# Shaping a nanobody against NIF3

A protein surface made largely of loops poses an awkward chemical problem. At this site on NGG1p interacting factor NIF3 from Bacteriovoracales, glutamates and lysines lie among prolines and aromatic rings. A binder must cover the nonpolar patches while compensating the polar groups for the water it displaces.

Target sequence: MVKLVFYIPKNEEKPVLDAIFAAGAGQIGNYINCCFKTEGFGQFMAKVGANPKIGKINELETVVEYRIETICPKSKLDDVLVALRKTHPYEEPAIDVFELYNKI

Starting nanobody: QVQLVESGGGLVQTGGSLRLSCAASGRTDSTKAMGWFRQAPGKEREFVSSIKLRTGITFYANSVKGRFTISRDNAKNTVYLQMNSLKAEDTAVYYCAALTNPYGSLLSLNYYDYWGQGTQVTVSS

In silico complex, binder last:
Amino acid sequence: MVKLVFYIPKNEEKPVLDAIFAAGAGQIGNYINCCFKTEGFGQFMAKVGANPKIGKINELETVVEYRIETICPKSKLDDVLVALRKTHPYEEPAIDVFELYNKI
Amino acid sequence: QVQLVESGGGLVQTGGSLRLSCAASGRTDSTKAMGWFRQAPGKEREFVSSIKLRTGITFYANSVKGRFTISRDNAKNTVYLQMNSLKAEDTAVYYCAALTNPYGSLLSLNYYDYWGQGTQVTVSS
């Protein structure tokens, strides 16, 4: 079992969740579509070498996001990651995978 | 510096088709995605379609799914919007936009760094 964590703008998550649950994430016993969502603020600042129209160089940008976490079998992880990247609206989404202690 | 030039707008009857083009020039090597937005008179600019340039993965507003197709020609630094089955509601100025932020949503105009001047699409009934 792994814990899959990713970040997504608020109100853009449903197609991504539908895709990863169909690929095998979010099953806990007889329950499906299981996840936890935390609302928060993602932030970044463009450096010299970036040329943003919005979020001027050296100005902090803030976005309302969900941090979404769900559980996934290791055997389905590759299919789940393909589904996540195929549907996620960010070019380079932040995706974290944590191996879980399953002997507890 | 990325410059974007749209072309292919015009007048078309309901049910007709148009193909928009957007040519990018300048420092295009940092561009991660390109997209189309539209603005009807008196309305907010809204998302139409976008494409990740490296992978070809596409996104569409619900109102255009099945009728519009975005595509890319990376060798020409150009994206296209094939608009089929046009409706009166599709009448707007269509803007091409480029996104360089790898953490920016392709669905939101706020993340697009560079914008074209727009091309008018008018669908007469």

Every structure and outcome here was computed, not measured. Numbering runs sequentially along each chain and follows no antibody scheme. Residues belong to the nanobody unless assigned to the target. Each design was made from, and compared with, the best so far, called the reference.

## Histidine in place of Lys52

Modelled with the target, the design with histidine in place of Lys52 seemed a weaker binder and was dropped. The swap replaced a long, positive CDR2 side chain with a shorter, mostly neutral ring. Neither version could be placed reliably on the target, so contacts offered no explanation.

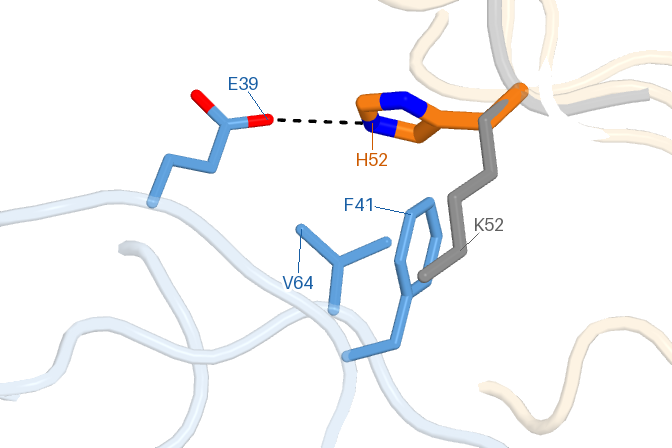
Histidine (orange) in place of Lys52 (gray), with target Glu39, Phe41 and Val64 (blue) and the old binder laid onto the new pose. In every panel, a dashed line is a polar contact in that particular model; only those that persist from model to model count as bonds in the text.

## Serine in place of Ile57

With serine in place of Ile57, recognition of the target was predicted to improve. The previously uncertain complex became well defined, with this CDR2 serine resting against target Lys86 and hydrogen bonding to its backbone. A small hydroxyl probably suited that helical backbone better than a branched hydrocarbon. This design became the reference.

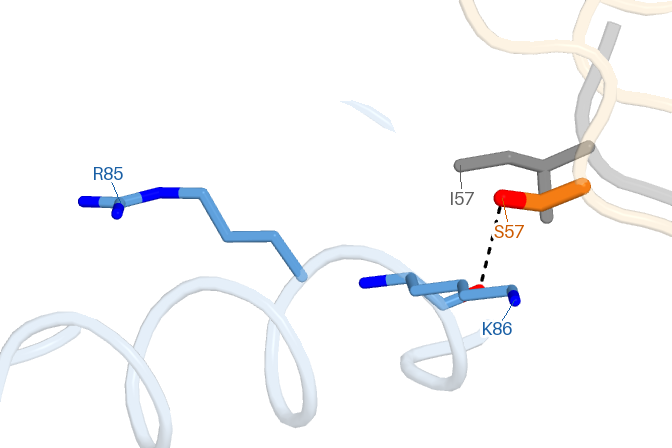
Serine in place of Ile57, with target Arg85 and Lys86.

## Arginine in place of Ser105

Arginine in place of Ser105 shifted predicted binding very unfavorably. In CDR3, the serine had hydrogen bonded to target Glu12 and lain against target Tyr90; with arginine, no dependable pose emerged. Although arginine can pair with glutamate, it was probably too large here. Serine stayed.

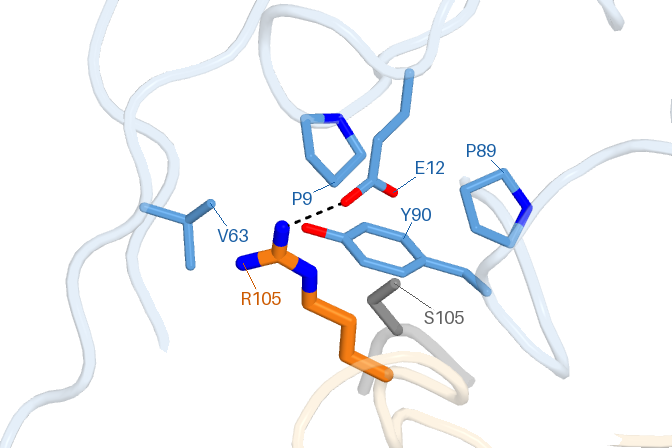
Arginine in place of Ser105, with target Glu12, Pro89 and Tyr90.

## Methionine in place of Leu107, asparagine in place of Asp113

With methionine in place of Leu107 and asparagine in place of Asp113, affinity was expected to decrease. Leu107 had leaned on target Glu12 and Pro89, whereas Asp113 only grazed target Asn51 and Pro52. The new complex was uncertain, leaving the effects of these CDR3 swaps unresolved. Neither was kept.

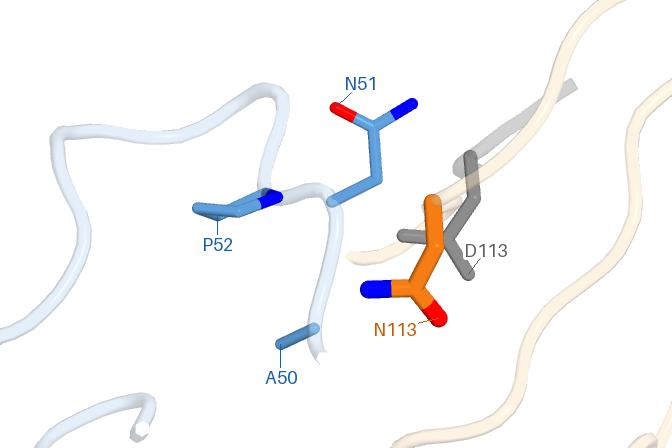
Asparagine in place of Asp113, with target Ala50, Asn51 and Pro52.

## Serine in place of Pro102

The prediction for serine in place of Pro102 was essentially unaffected binding. Proline had met target Glu91 and Glu92 through packing and backbone hydrogen bonds; serine held only Glu92. Elsewhere in CDR3, Tyr103 gained contacts with target Phe44 and Tyr90 and a hydrogen bond to target Glu65, while Asn110 lost target Ile54. These changes may have cancelled out, and proline stayed.

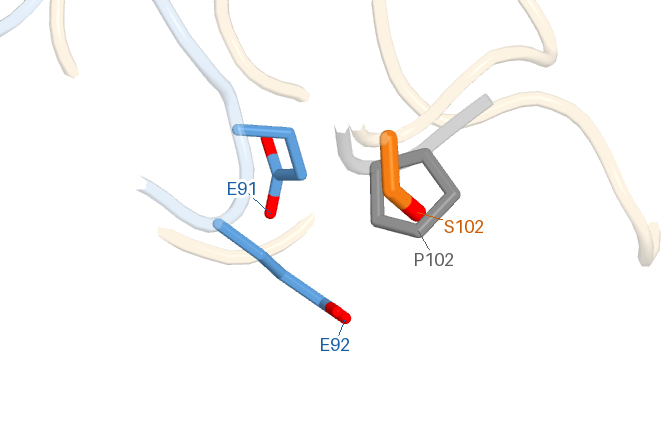
Serine in place of Pro102, with target Glu91 and Glu92.

## Threonine in place of Tyr103

The modelled design with threonine in place of Tyr103 seemed little different as a binder. Tyrosine had rested on target Glu92; threonine met target Tyr90 instead, and Pro102 lost its packing against target Glu91. The ring appeared dispensable, but the reference stood.

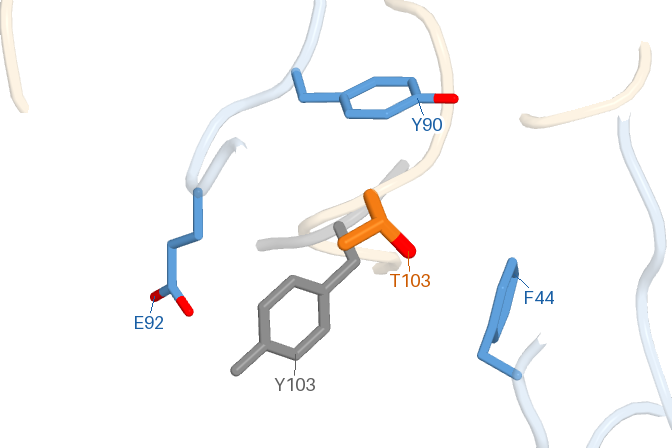
Threonine in place of Tyr103, with target Phe44, Tyr90 and Glu92.

## Serine in place of Asp113

With serine in place of Asp113, recognition was predicted to continue much as before. Glancing contacts with target Asn51 and Pro52 gave way to packing against target Lys53. A negative charge therefore seemed unnecessary here, although the swap was not adopted.

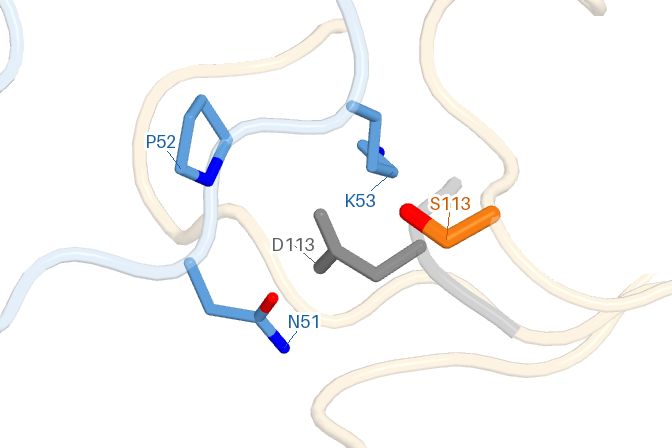
Serine in place of Asp113, with target Asn51, Pro52 and Lys53.

## Threonine in place of Phe59, leucine in place of Asp113

Threonine in place of Phe59 and leucine in place of Asp113 together shifted computed binding sharply for the worse. The CDR2 phenylalanine had covered target Thr87, His88 and Pro89, while Asp113 was marginal. Losing the ring was thus the likelier cause, but it was not tested alone and the new pose was unreliable. Both swaps were discarded.

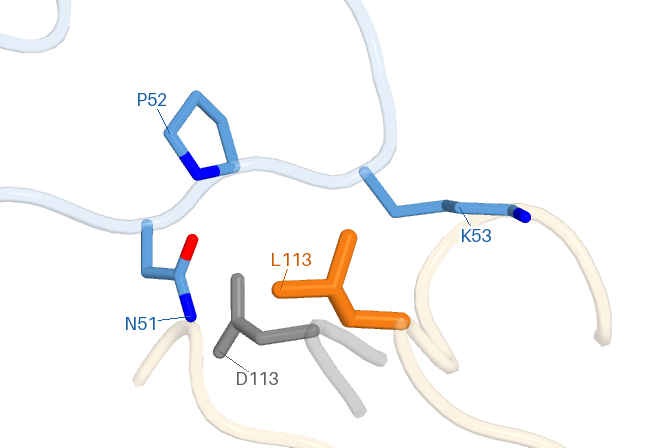
Leucine in place of Asp113, with target Asn51, Pro52 and Lys53.

## Methionine in place of Phe59, phenylalanine in place of Leu109

Given methionine in place of Phe59 and phenylalanine in place of Leu109, predicted affinity fell steeply, and no settled complex emerged. Flexible methionine may have been a poor substitute for a flat ring over target Thr87 to Pro89. Leu109 had made no consistent target contact, but added bulk there could have disturbed CDR3. The reference was retained.

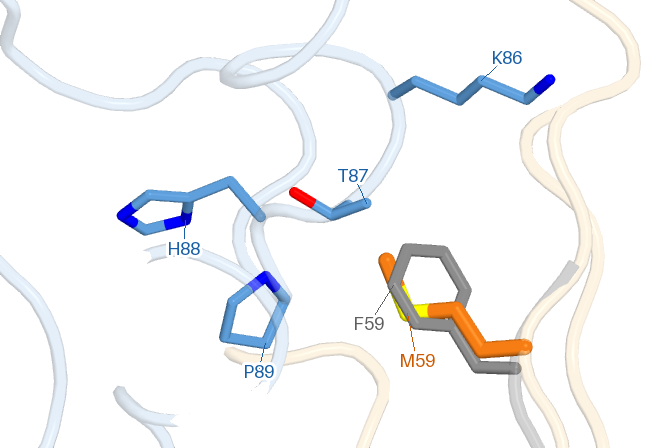
Methionine in place of Phe59, with target Thr87, His88 and Pro89.

## Tyrosine in place of Pro102, histidine in place of Leu106

The computed verdict on tyrosine in place of Pro102 and histidine in place of Leu106 was much poorer binding. Both original residues had paired backbone to backbone with the target, Pro102 with its Glu91 and Glu92, and Leu106 with its Pro89. Either new ring might have disrupted that alignment, but the pose was too uncertain to tell. Neither was kept.

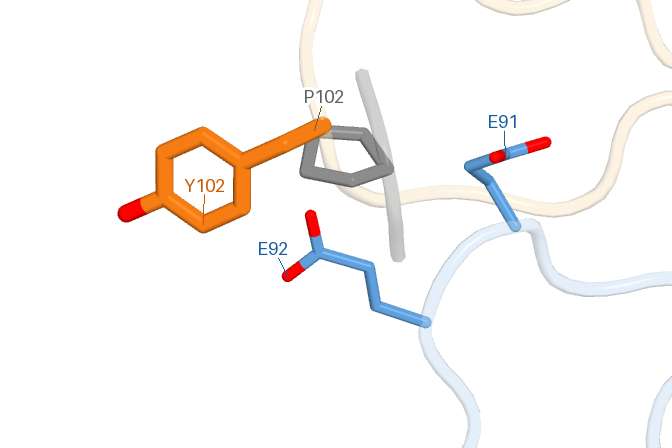
Tyrosine in place of Pro102, laid onto the earlier design's pose, with target Glu91 and Glu92.

## Glutamate in place of Ser105

In the model, the design with glutamate in place of Ser105 seemed a far weaker binder and lacked a clear placement. Glutamate could have repelled target Glu12, serine's hydrogen-bond partner. Since arginine had also fared badly, however, crowding near target Tyr90 or loss of the hydroxyl seemed more plausible than charge alone. Serine stayed.

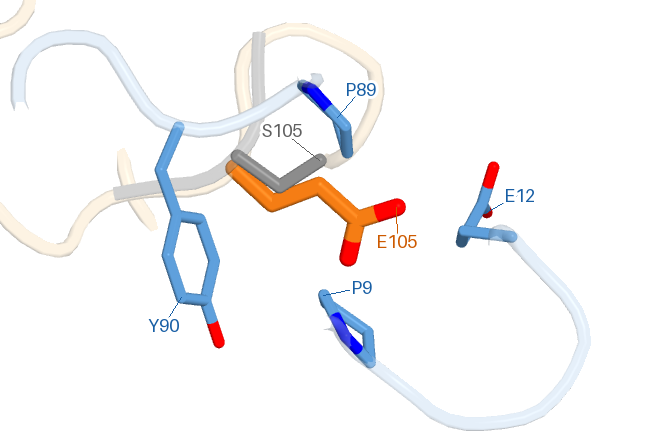
Glutamate in place of Ser105, with target Glu12, Pro89 and Tyr90.

## Leucine in place of Tyr112

With leucine in place of Tyr112, recognition was predicted to deteriorate severely, and the complex became ill defined. This CDR3 tyrosine had only brushed target Lys53, so its contacts did not explain the loss. The ring, which was retained, may have supported the loop itself.

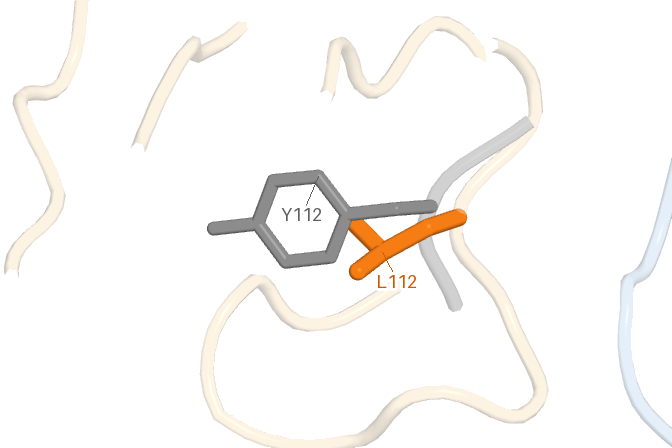
Leucine in place of Tyr112, laid onto the earlier design's pose, with no target residue near enough to draw.

## Phenylalanine in place of Ser105, threonine in place of Leu107

Phenylalanine in place of Ser105 and threonine in place of Leu107 moved predicted binding far in the unfavorable direction, leaving no trustworthy pose. One swap removed the hydroxyl that bonded to target Glu12; the other shortened the side chain against target Glu12 and Pro89. Either could have been responsible, and both were dropped.

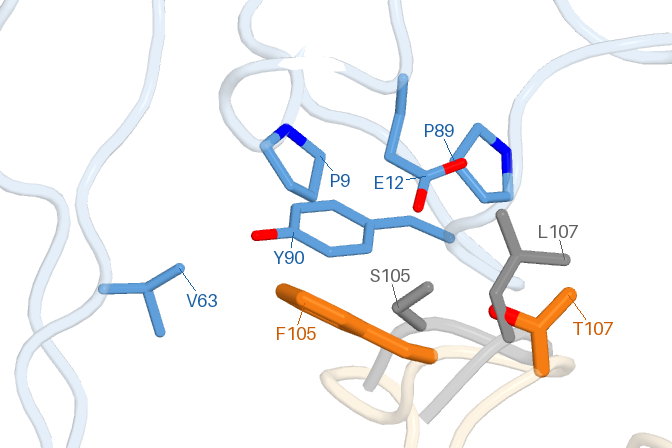
Phenylalanine in place of Ser105 and threonine in place of Leu107, with target Glu12, Pro89 and Tyr90.

## Tryptophan in place of Tyr111

With tryptophan in place of Tyr111, affinity was expected to increase. The CDR3 tyrosine had scarcely reached target Val63, whereas the larger indole lay against both Val63 and Phe44 of the target, probably burying more nonpolar surface. Ser30 also gained a hydrogen bond to target Asn51, while Asn110 lost target Ile54. This design became the reference.

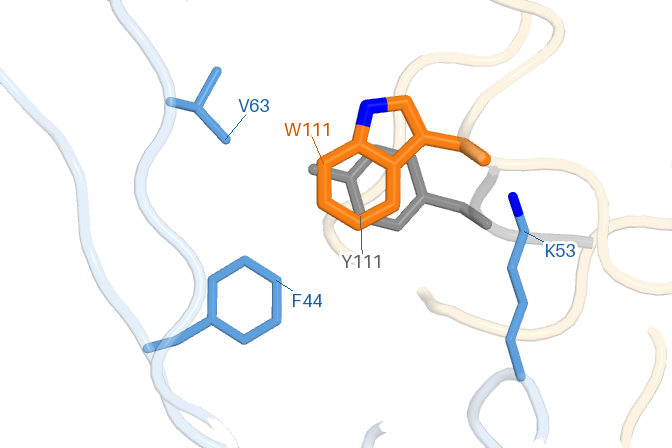
Tryptophan in place of Tyr111, with target Phe44, Lys53 and Val63.

## Tyrosine in place of Gly104

The prediction for tyrosine in place of Gly104 was much poorer binding. This CDR3 glycine had lightly touched target Pro89 and Tyr90, and the variant found no convincing placement. There was perhaps too little room for an aromatic ring. The reference stood.

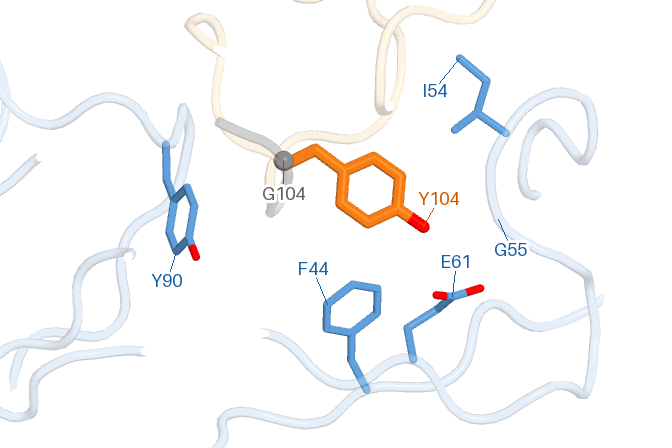
Tyrosine in place of Gly104, with target Phe44, Ile54, Glu61 and Tyr90.

## Serine in place of Thr100, threonine in place of Gly104

Modelled with serine in place of Thr100 and threonine in place of Gly104, the nanobody seemed a stronger binder. Ser100 preserved the contact with target Asn51, Thr104 reached target Phe44, and Leu106 gained packing against target Tyr90. A compact side chain at 104 may have filled space that could not take tyrosine, although neither CDR3 swap was tested alone. Both entered the reference.

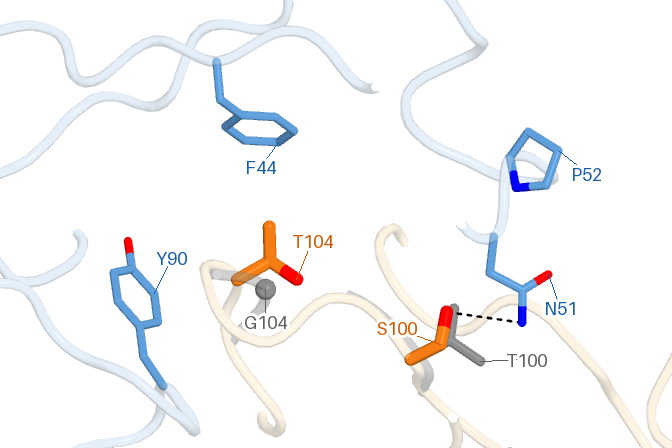
Serine in place of Thr100 and threonine in place of Gly104, with target Phe44, Asn51 and Tyr90.

## Arginine in place of Lys32

With arginine in place of Lys32, recognition was predicted to improve. The CDR1 lysine had simply rested against target Glu91. Arginine kept that contact and formed salt bridges with target Glu91 and Glu92, although Pro102 lost its packing against the former. The broad guanidinium group probably spanned the neighboring carboxylates better than lysine's amine. The swap was kept.

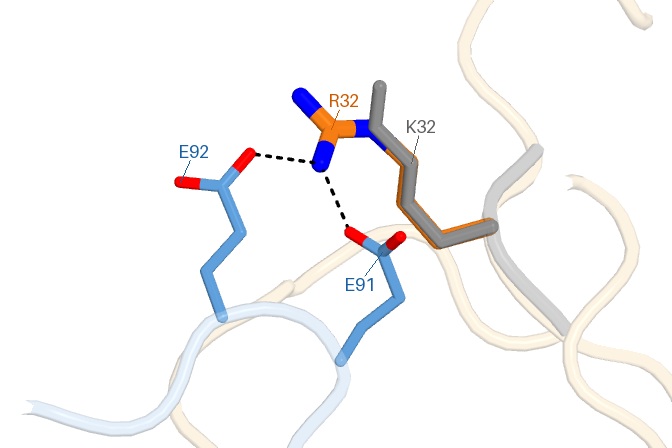
Arginine in place of Lys32, with target Glu91 and Glu92.

## The combined swaps and what the target wants

The best design carried Arg32, Ser57, Ser100, Thr104 and Trp111. It had a well-defined modelled interface and was predicted to bind far better than the starting nanobody.

Final sequence: QVQLVESGGGLVQTGGSLRLSCAASGRTDSTRAMGWFRQAPGKEREFVSSIKLRTGSTFYANSVKGRFTISRDNAKNTVYLQMNSLKAEDTAVYYCAALSNPYTSLLSLNWYDYWGQGTQVTVSS

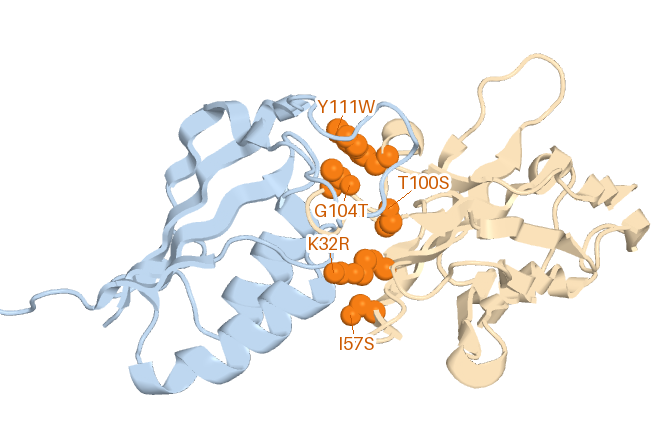
The whole final complex, with the target pale blue, the binder pale orange and side chains that differ from the start as orange spheres.

The predictions favored positive charge facing target Glu91 and Glu92, supplied by Arg32 and, for Glu91, Arg54. Along target Arg85 to Tyr90, they favored side chains able to hydrogen bond to the backbone, a long Lys52 and a small Ser57, beside the aromatic cover of Phe59.

In CDR3, they favored compact hydroxyl-bearing residues: Ser100 at target Asn51, Thr104 at target Phe44 and Ser105 at target Glu12. Pro102 and Leu106 supplied backbone pairing, Leu107 covered target Pro89, and the broad ring of Trp111 spanned target Phe44, Glu61 and Val63. Positions 102, 103 and 113 each tolerated a small polar substitute without benefit.

The predictions argued against large side chains at 105, tyrosine at 104, histidine at 52 and leucine at 112. Replacing Phe59, Leu106 or Leu107 also looked risky, although that evidence came only from paired swaps.